# Mutating an antibody Fv against Dismasvirus dihydrofolate reductase

The surface this antibody covered on Dismasvirus dihydrofolate reductase was a stretch of beta strands bordered by loops and a short helical segment. It mixed acidic and basic side chains with aromatic and aliphatic ones.

Target sequence: MTTDAIAVWAEALEPGGTSSVMGADTPSGLPWPDQPKDMQHFRRLTAGRTLVMGRKTFDMLPMSMKTREHLRERPMIVLTRDTSRLHAVTAGLLIQGIGWVEDERTAGSLLRELAKPSTIWDHYAERPVAVIGGKGVIELFAPHLDRLEVTRVHGRYVGDVAAPSDSVFDCFTPAGSVQTDGLTFHTYHRRNRA

Starting Fv: VH: QVQLQQSGAELMKPGASVKISCKATGYNFLNYTIAWVKQRPGHGLEWIGEIHPDTGITNYNEKFKGKATFTADTSSNTAYMQLSSLTSEDSAVYYCARAFWRRRVFDYWGQGTTLTVSS VL: DIQMTQTTSSLSASLGDRVTISCRASQDISNKLNWYQQKPDGTVKLLIYYANKLQSGVPSRFSGSGSGTDYSLTISNLEQEDIATYFCQQDKGLPLTFGGGTKLEIK

This is the structural model for those sequences.
Amino acid sequence: MTTDAIAVWAEALEPGGTSSVMGADTPSGLPWPDQPKDMQHFRRLTAGRTLVMGRKTFDMLPMSMKTREHLRERPMIVLTRDTSRLHAVTAGLLIQGIGWVEDERTAGSLLRELAKPSTIWDHYAERPVAVIGGKGVIELFAPHLDRLEVTRVHGRYVGDVAAPSDSVFDCFTPAGSVQTDGLTFHTYHRRNRA
Amino acid sequence: QVQLQQSGAELMKPGASVKISCKATGYNFLNYTIAWVKQRPGHGLEWIGEIHPDTGITNYNEKFKGKATFTADTSSNTAYMQLSSLTSEDSAVYYCARAFWRRRVFDYWGQGTTLTVSS
Amino acid sequence: DIQMTQTTSSLSASLGDRVTISCRASQDISNKLNWYQQKPDGTVKLLIYYANKLQSGVPSRFSGSGSGTDYSLTISNLEQEDIATYFCQQDKGLPLTFGGGTKLEIK
Repeated sequence: MTTDAIAVWAEALEPGGTSSVMGADTPSGLPWPDQPKDMQHFRRLTAGRTLVMGRKTFDMLPMSMKTREHLRERPMIVLTRDTSRLHAVTAGLLIQGIGWVEDERTAGSLLRELAKPSTIWDHYAERPVAVIGGKGVIELFAPHLDRLEVTRVHGRYVGDVAAPSDSVFDCFTPAGSVQTDGLTFHTYHRRNRA
Repeated sequence: QVQLQQSGAELMKPGASVKISCKATGYNFLNYTIAWVKQRPGHGLEWIGEIHPDTGITNYNEKFKGKATFTADTSSNTAYMQLSSLTSEDSAVYYCARAFWRRRVFDYWGQGTTLTVSS
Repeated sequence: DIQMTQTTSSLSASLGDRVTISCRASQDISNKLNWYQQKPDGTVKLLIYYANKLQSGVPSRFSGSGSGTDYSLTISNLEQEDIATYFCQQDKGLPLTFGGGTKLEIK
């Protein structure tokens, strides 16, 4: 059985209209105000998945996502060079720091290891994966993903974290879009090899 | 198959307004911008601006602010450009073209709509 | 605004020739350059994107090259259906801008 691996993120155009941002130096880490429908969409997409992310993305997640109950449904792997510092503040939680995923090859290796039964990966293995950010981590995993779930937040916002490079879409085709008040949810599927 | 079908030729008097349509078929309308391009003999191709149907965001070339107004109807997959206060300088062929919203590479174009403004 | 210049406005060549059309940007556009063909009937098609990537369905006798500010479209083994006007366009920044076009005629 093939494990479904996805990326999930939200972005908005900057003022001037040529590029998009996905993050900012704000308490929430986001350039835009609260978007409850995007949070609901995110929770639906990530339920039962192992979440893979960078350290900055992890730090900006709301505390409600870091409870024992939520982590049971969404165990987290955090890509960081400083695993000991992460583990000092997350001891006893389903949050695992790793420092060996550095390029496309090692990103693929992680996904293959998580697809198998494993005593090492235990609660993180045999779950579908969601890569949730930031920009560099999404770009790192994109060649190995089956699906992209991209929210476009309506309006223009100033941010300091650029959205993933447009090359992330090179192996994907549009599969559907849902427009709602203030948001549009886009789905992209990996292009068939045949 | 991807197709952009534009409305027909228009003959207008100075001072009037006109609305040109661009109906999209064969693809997901929300994933692509619709751009509008003006072509007059001797002036080449000019980008008027674009609309993002998924968000409603518009970007206008400064030269055309106040002249052109873009809308999109996502229920009919149709983009519109309205040109106001027509003058002879507005006589041209107008194209719509699509681009994936991340990049402005125009991979499909409409057939063009000829507008003639004469006294 | 980024200005796009095609210094040759028209060009005559014979069937079978190799033709090169130049396009220059007023600043570095980082290969964000596209080439279009406009047939005499007004039909416009994308030929090349990202400076050198061939659009699906376009004959392999078309190719693109260049970097920075200087770009070229090459047509090898010129054919009758290649009678058209060729435009470059940058997508580095807004407003999007086109070169003035190069009209290609067969002798």

Every structure and binding verdict here came from computation, and none was measured. Binder residues are marked HC (heavy chain) or LC (light chain), and unmarked residues belong to the target. Numbering is sequential along each chain and follows no antibody scheme.

A script chose the mutations. Each candidate was built on and compared with the best design so far, the incumbent.

## 1. HC p.Trp101Arg

In the HC p.Trp101Arg variant, the binder's predicted hold on the target was stronger. The CDR-H3 tryptophan had rested against Glu11 and Arg152 and hydrogen-bonded to Tyr188. Arginine instead formed salt bridges with Glu11 and Asp166 and lay against Asp166 and Phe169.

Pairing with these carboxylates probably outweighed the cost of bringing a positive charge near Arg152. Contacts also shifted elsewhere, including a new hydrogen bond from framework residue HC Thr74 to Gln179. This candidate became the incumbent.

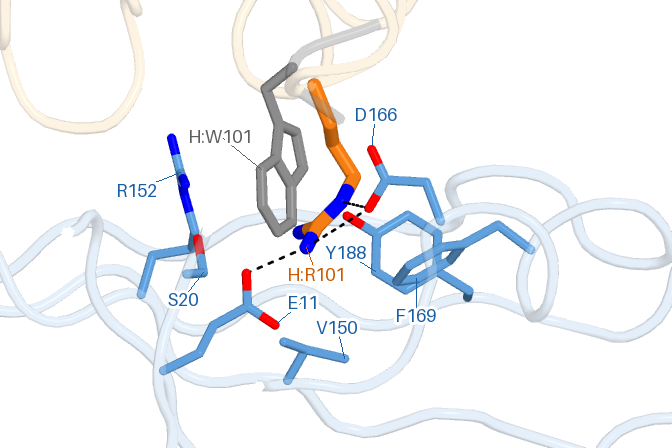
HC p.Trp101Arg near Glu11, Arg152, Asp166 and Phe169, with the old side chain in gray, the new one in orange and target residues in blue. Here and below, any dashes link polar atoms that lie close in one sampled model; some don't hold up in repeat predictions, and the text doesn't count them.

## 2. HC p.Asn31Asp

Here's the takeaway for HC p.Asn31Asp: predicted binding deteriorated sharply. In CDR-H1, the asparagine had touched Pro174 and Tyr188 and hydrogen-bonded to the tyrosine. With aspartate, the complex could not be modelled reliably.

The side chains are nearly the same size, which pointed to chemistry: aspartate adds a negative charge and cannot donate a hydrogen bond. The incumbent stayed.

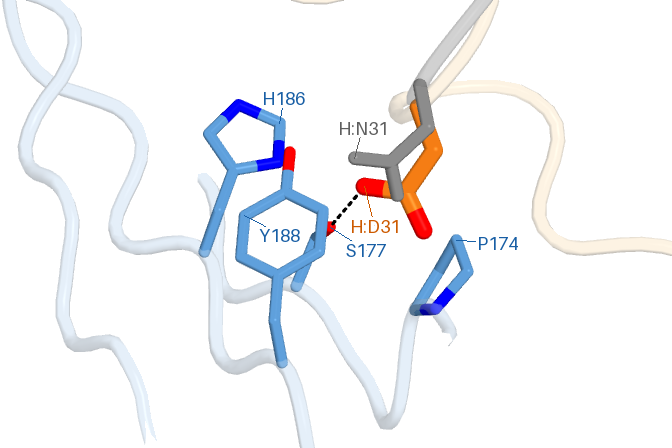
HC p.Asn31Asp beside Pro174, Ser177, His186 and Tyr188.

## 3. HC p.Asn31Ala

In the HC p.Asn31Ala variant, the modelled interaction with the target was essentially preserved. Alanine kept the contact with Pro174 but gave up Tyr188. Nearby, HC Asn28 gained a hydrogen bond to Ser177, and HC Tyr32 met Pro174.

The asparagine's hydrogen bond therefore looked dispensable, and aspartate's charge became the likelier cause of the previous result. With no clear gain, HC Asn31 was retained.

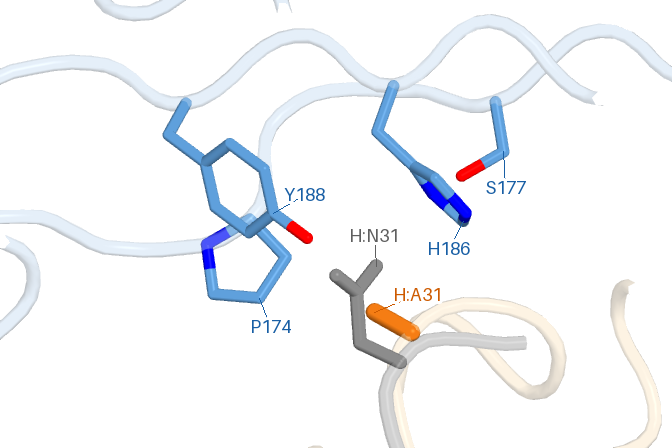
HC p.Asn31Ala with Pro174, Ser177, His186 and Tyr188.

## 4. HC p.Thr55Ile

With HC p.Thr55Ile introduced, the predicted affinity of the binder for the target rose. The CDR-H2 threonine had leaned on Arg152 and His154. Isoleucine kept both contacts and also reached Leu13.

Both residues are beta-branched, but isoleucine offers more nonpolar surface, which likely suited the leucine and the hydrocarbon stem of Arg152. Elsewhere, HC Asp54 settled against Arg152, while HC Arg102 and HC Arg104 gained hydrogen bonds to the backbones of Pro164 and Thr18, respectively. The mutation joined HC Arg101 in the new incumbent.

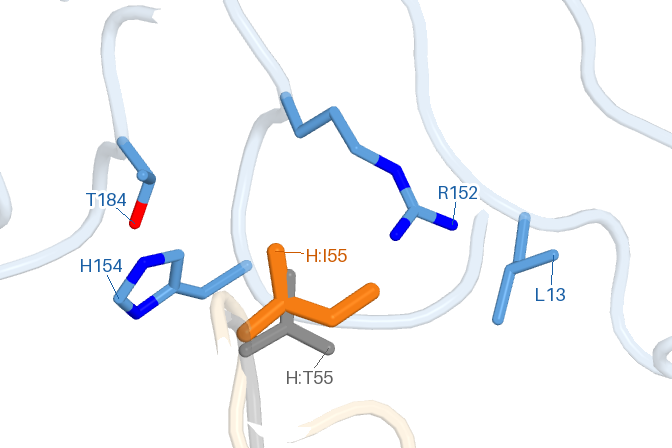
HC p.Thr55Ile among Leu13, Arg152, His154 and Thr184.

## 5. HC p.Asn31Asp on the updated incumbent

In this HC p.Asn31Asp variant, the binder's computed hold on the target was much weaker. Asparagine had been hydrogen-bonding to both His186 and Tyr188. Aspartate stayed against Pro174 but lost those partners, bonding to Ser177 instead.

HC Asn28 also left Pro174, and CDR-H3 lost contacts with Ser20 and Thr18. Since alanine had been tolerated, the cost of shedding water from a carboxylate with no positive partner was a plausible explanation. The candidate was dropped.

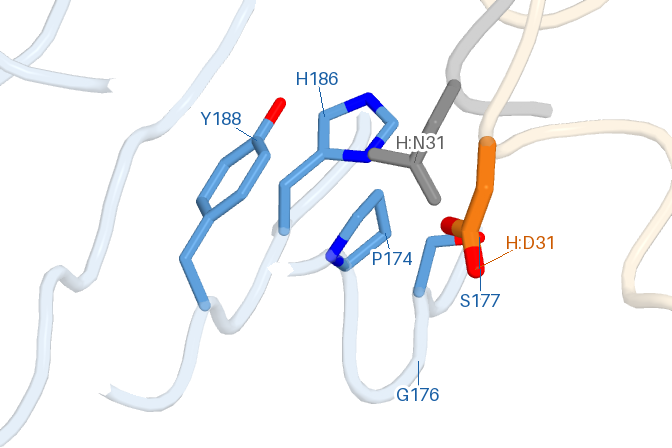
HC p.Asn31Asp near Pro174, Ser177, His186 and Tyr188.

## 6. HC p.Arg101Lys

For HC p.Arg101Lys, the takeaway was that predicted binding deteriorated severely. Arginine had linked Glu11 and Asp166, whereas the lysine variant yielded no dependable placement on the target.

Positive charge alone did not seem to be enough. Arginine's broad, flat guanidinium group can bond in several directions and lie against a ring such as Phe169, which lysine's compact amine may have failed to reproduce. HC Arg101 remained.

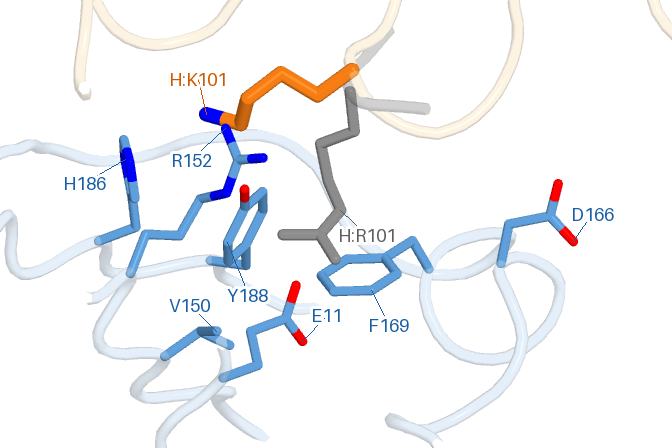
HC p.Arg101Lys with Glu11, Arg152, Asp166 and Phe169.

## 7. HC p.Arg102Leu

In the HC p.Arg102Leu variant, the predicted interaction with the target was strengthened. This CDR-H3 arginine had made salt bridges with Glu11 and Asp166, hydrogen-bonded to Ser20 and the Pro164 backbone, and touched Leu13 and Ser19. Leucine kept only the Leu13 and Ser19 contacts and a bond from its own backbone to Asp166. HC Arg104 gained contact with Thr18.

The lost contacts alone would not have suggested an improvement. Perhaps HC Arg101 already satisfied the same carboxylates, so leucine relieved crowding of positive charge while complementing Leu13. This candidate took over as the incumbent.

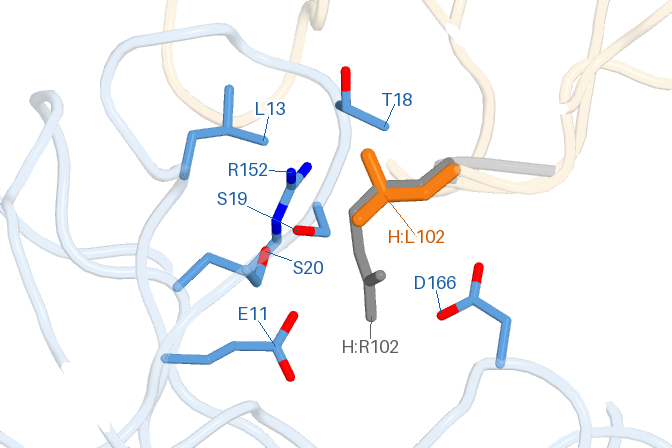
HC p.Arg102Leu amid Glu11, Leu13, Ser19, Ser20 and Asp166.

## 8. LC p.Gly93Tyr

With LC p.Gly93Tyr introduced, the computed affinity held roughly steady. The CDR-L3 glycine had only grazed Thr18, and tyrosine found no lasting partner on the target. At this edge of the interface, a large ring apparently had little to engage. The incumbent kept its glycine.

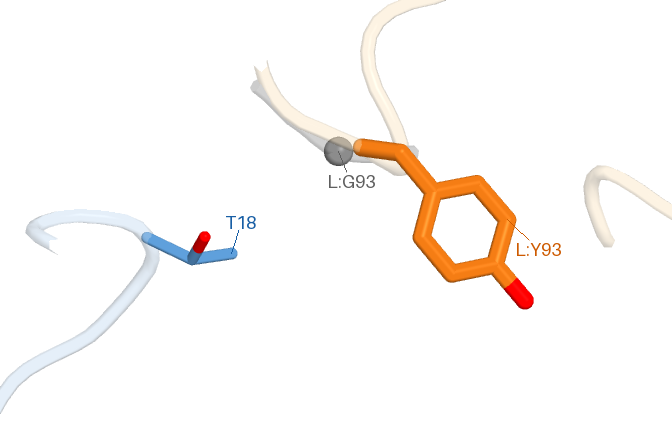
LC p.Gly93Tyr and the target's Thr18.

## 9. HC p.Arg101Tyr

In the HC p.Arg101Tyr variant, the binder's predicted hold on the target was far weaker. Tyrosine hydrogen-bonded to Glu11 and touched Arg152, Asp166 and Phe169, but the arginine's salt bridges were gone. HC Arg103 picked up a salt bridge to Asp166, while HC Leu102 lost its backbone bond to that residue and HC Asn28 lost Pro174.

Taken with tryptophan and lysine, this suggested that the site needed both the charge and the shape of arginine. The incumbent was unchanged.

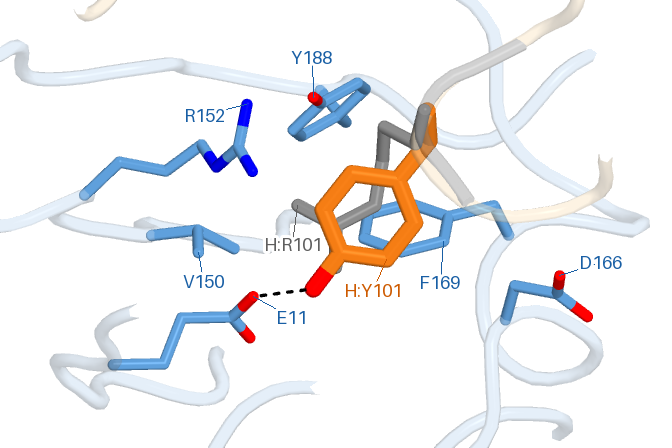
HC p.Arg101Tyr with Glu11, Arg152, Asp166 and Phe169.

## 10. HC p.Asn28Gly

Here's the takeaway for HC p.Asn28Gly: modelled binding stayed about level. The CDR-H1 asparagine had rested on Pro174, and glycine made no consistent contact. HC Asn31 traded its hydrogen bond to Tyr188 for one to Ser177. The side chain at HC position 28 thus seemed to contribute little, though removing it earned no place in the incumbent.

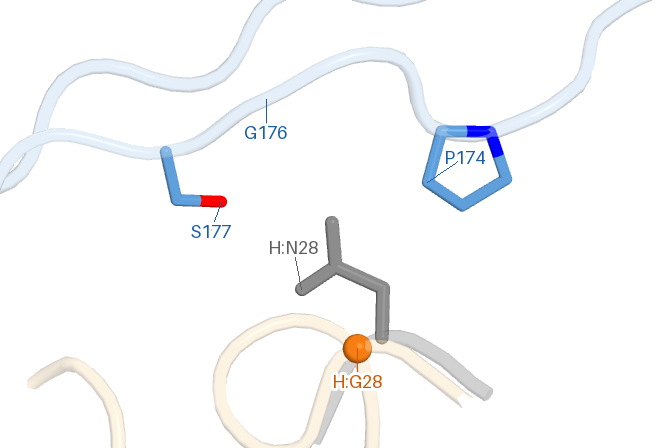
HC p.Asn28Gly next to Pro174, Gly176 and Ser177.

## 11. HC p.Ile55Glu

In the HC p.Ile55Glu variant, the predicted interaction with the target was weakened. Glutamate still touched Arg152 and His154, but it lost Leu13 and formed no salt bridge with the arginine. HC His52 lost its hydrogen bond to Arg152, HC Asp54 no longer nestled against that residue, and HC Asn28 left Pro174.

With HC Asp54 already serving as the acidic partner for Arg152, another carboxylate was probably worth less than nonpolar contact. Isoleucine stayed.

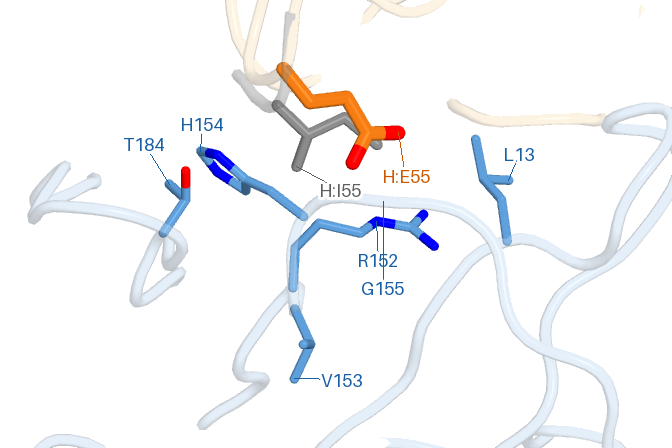
HC p.Ile55Glu beside Leu13, Arg152 and His154.

## 12. HC p.Ile57Thr

With HC p.Ile57Thr introduced, the expected affinity for the target barely moved. This CDR-H2 isoleucine had spanned Leu13, Gly155 and Arg156, while the smaller threonine touched only Leu13. The contacts with Gly155 and Arg156 apparently mattered little, and the incumbent stood.

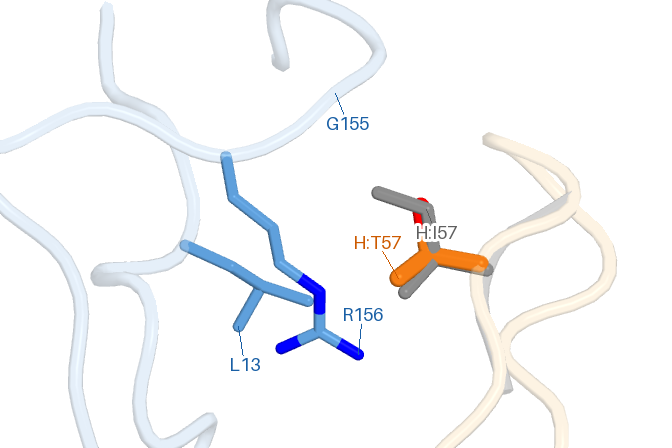
HC p.Ile57Thr with Leu13, Gly155 and Arg156.

## 13. HC p.Ile55Lys

In the HC p.Ile55Lys variant, the binder's modelled hold on the target was much weaker. Isoleucine had fitted against Leu13, Arg152 and His154, but with lysine no trustworthy arrangement emerged.

Repulsion from Arg152 may explain why lysine fared even worse than glutamate. Together, the variants suggested a preference for an uncharged, hydrophobic side chain, and HC Ile55 was kept.

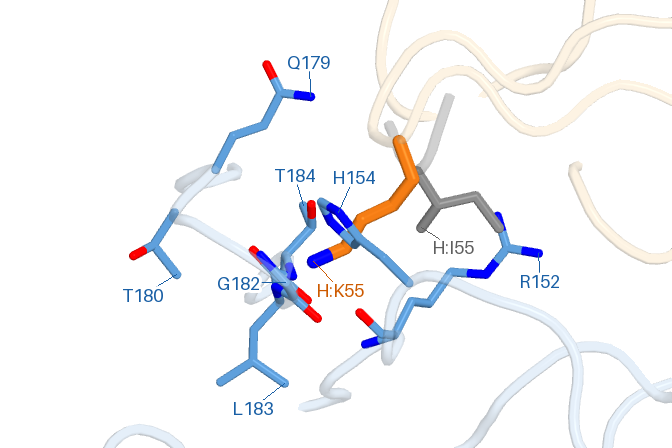
HC p.Ile55Lys, with the variant laid onto the earlier design's pose, near Arg152, His154 and Thr184.

## 14. HC p.Asn59Arg

The takeaway for HC p.Asn59Arg was a steep deterioration in predicted binding. The CDR-H2 asparagine had hydrogen-bonded to Arg156, whereas arginine held no stable contact with the target. Contacts also disappeared between HC Asn28 and Pro174 and between HC Arg104 and the Gly17 backbone, and HC Asp54 lay less snugly against Arg152.

A long, positive side chain facing Arg156 may have unsettled the wider interface. The mutation was not carried forward.

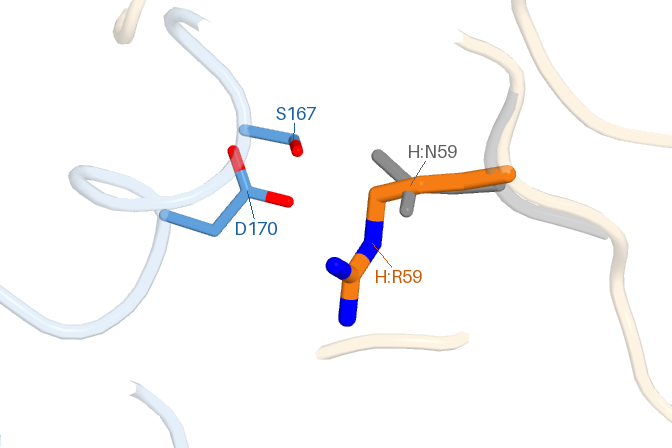
HC p.Asn59Arg, with the old binder laid onto the new pose and Ser167 and Asp170 drawn.

## 15. HC p.Phe100Pro

In the HC p.Phe100Pro variant, the computed interaction with the target was greatly weakened. The CDR-H3 phenylalanine had sat against the rings of Phe169 and Tyr188, and the proline variant gave no credible complex.

Proline both removes the aromatic ring and constrains the backbone, so either effect could have been responsible. The incumbent remained.

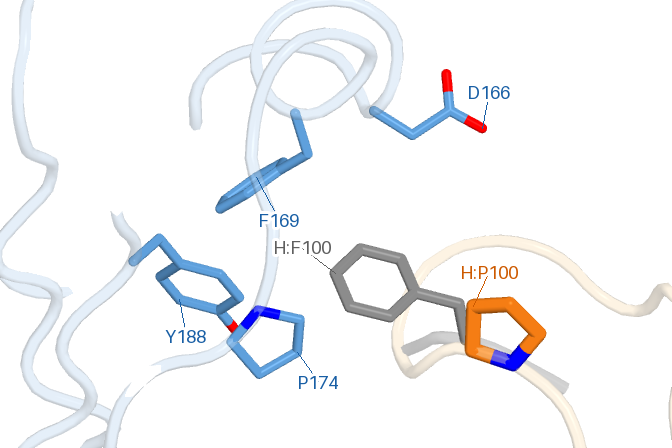
HC p.Phe100Pro near Asp166, Phe169, Pro174 and Tyr188.

## 16. HC p.Phe100Met

With HC p.Phe100Met introduced, the predicted affinity fell sharply. Again, no reliable complex was obtained to show what replaced the contacts with Phe169 and Tyr188.

Methionine is hydrophobic and lacks proline's backbone constraint, so the loss of the flat, rigid ring looked like the shared problem. HC Phe100 was retained.

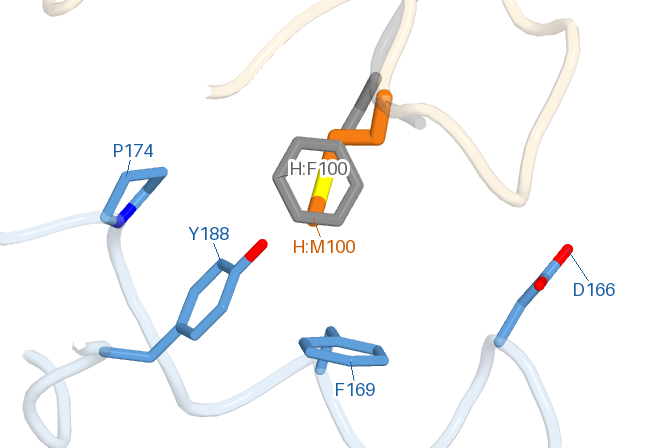
HC p.Phe100Met with Asp166, Phe169, Pro174 and Tyr188.

## The final design

The best design overall was candidate 7, carrying HC p.Thr55Ile/p.Trp101Arg/p.Arg102Leu. It was predicted to bind far better than the starting Fv, and its interface was modelled with confidence.

Final Fv: VH: QVQLQQSGAELMKPGASVKISCKATGYNFLNYTIAWVKQRPGHGLEWIGEIHPDIGITNYNEKFKGKATFTADTSSNTAYMQLSSLTSEDSAVYYCARAFRLRRVFDYWGQGTTLTVSS VL: DIQMTQTTSSLSASLGDRVTISCRASQDISNKLNWYQQKPDGTVKLLIYYANKLQSGVPSRFSGSGSGTDYSLTISNLEQEDIATYFCQQDKGLPLTFGGGTKLEIK

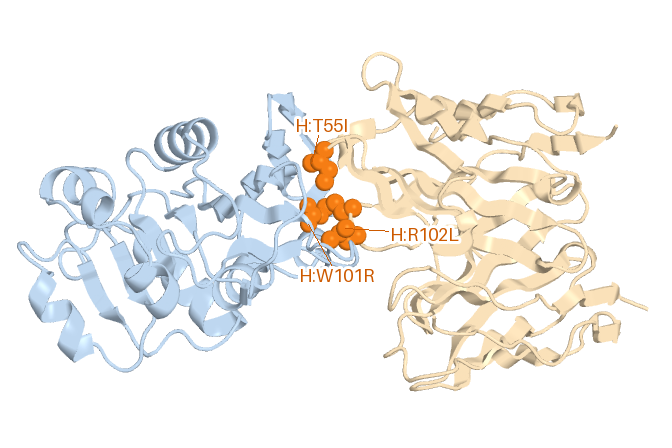
The whole final complex, with the target in pale blue, the binder in pale orange and side chains that differ from the start as orange spheres.

## What this target wants from a binder

The predictions favored an interface carried by the heavy chain. In CDR-H3, that meant an aromatic HC Phe100 against Phe169 and Tyr188, HC Arg101 bridging Glu11 and Asp166, and a nonpolar HC Leu102 beside Leu13. In CDR-H2, they favored hydrophobic HC Ile55 against Leu13, Arg152 and His154, and neutral HC Asn59 facing Arg156. HC Asp54 paired with Arg152 in the final model, although it was never mutated.

HC positions 28 and 57 and LC position 93 tolerated the changes tried, and HC position 31 accepted asparagine or alanine. The predictions argued against aspartate at HC 31, either charge at HC 55, arginine at HC 59, losing the ring at HC 100, and replacing the arginine at HC 101, even with lysine.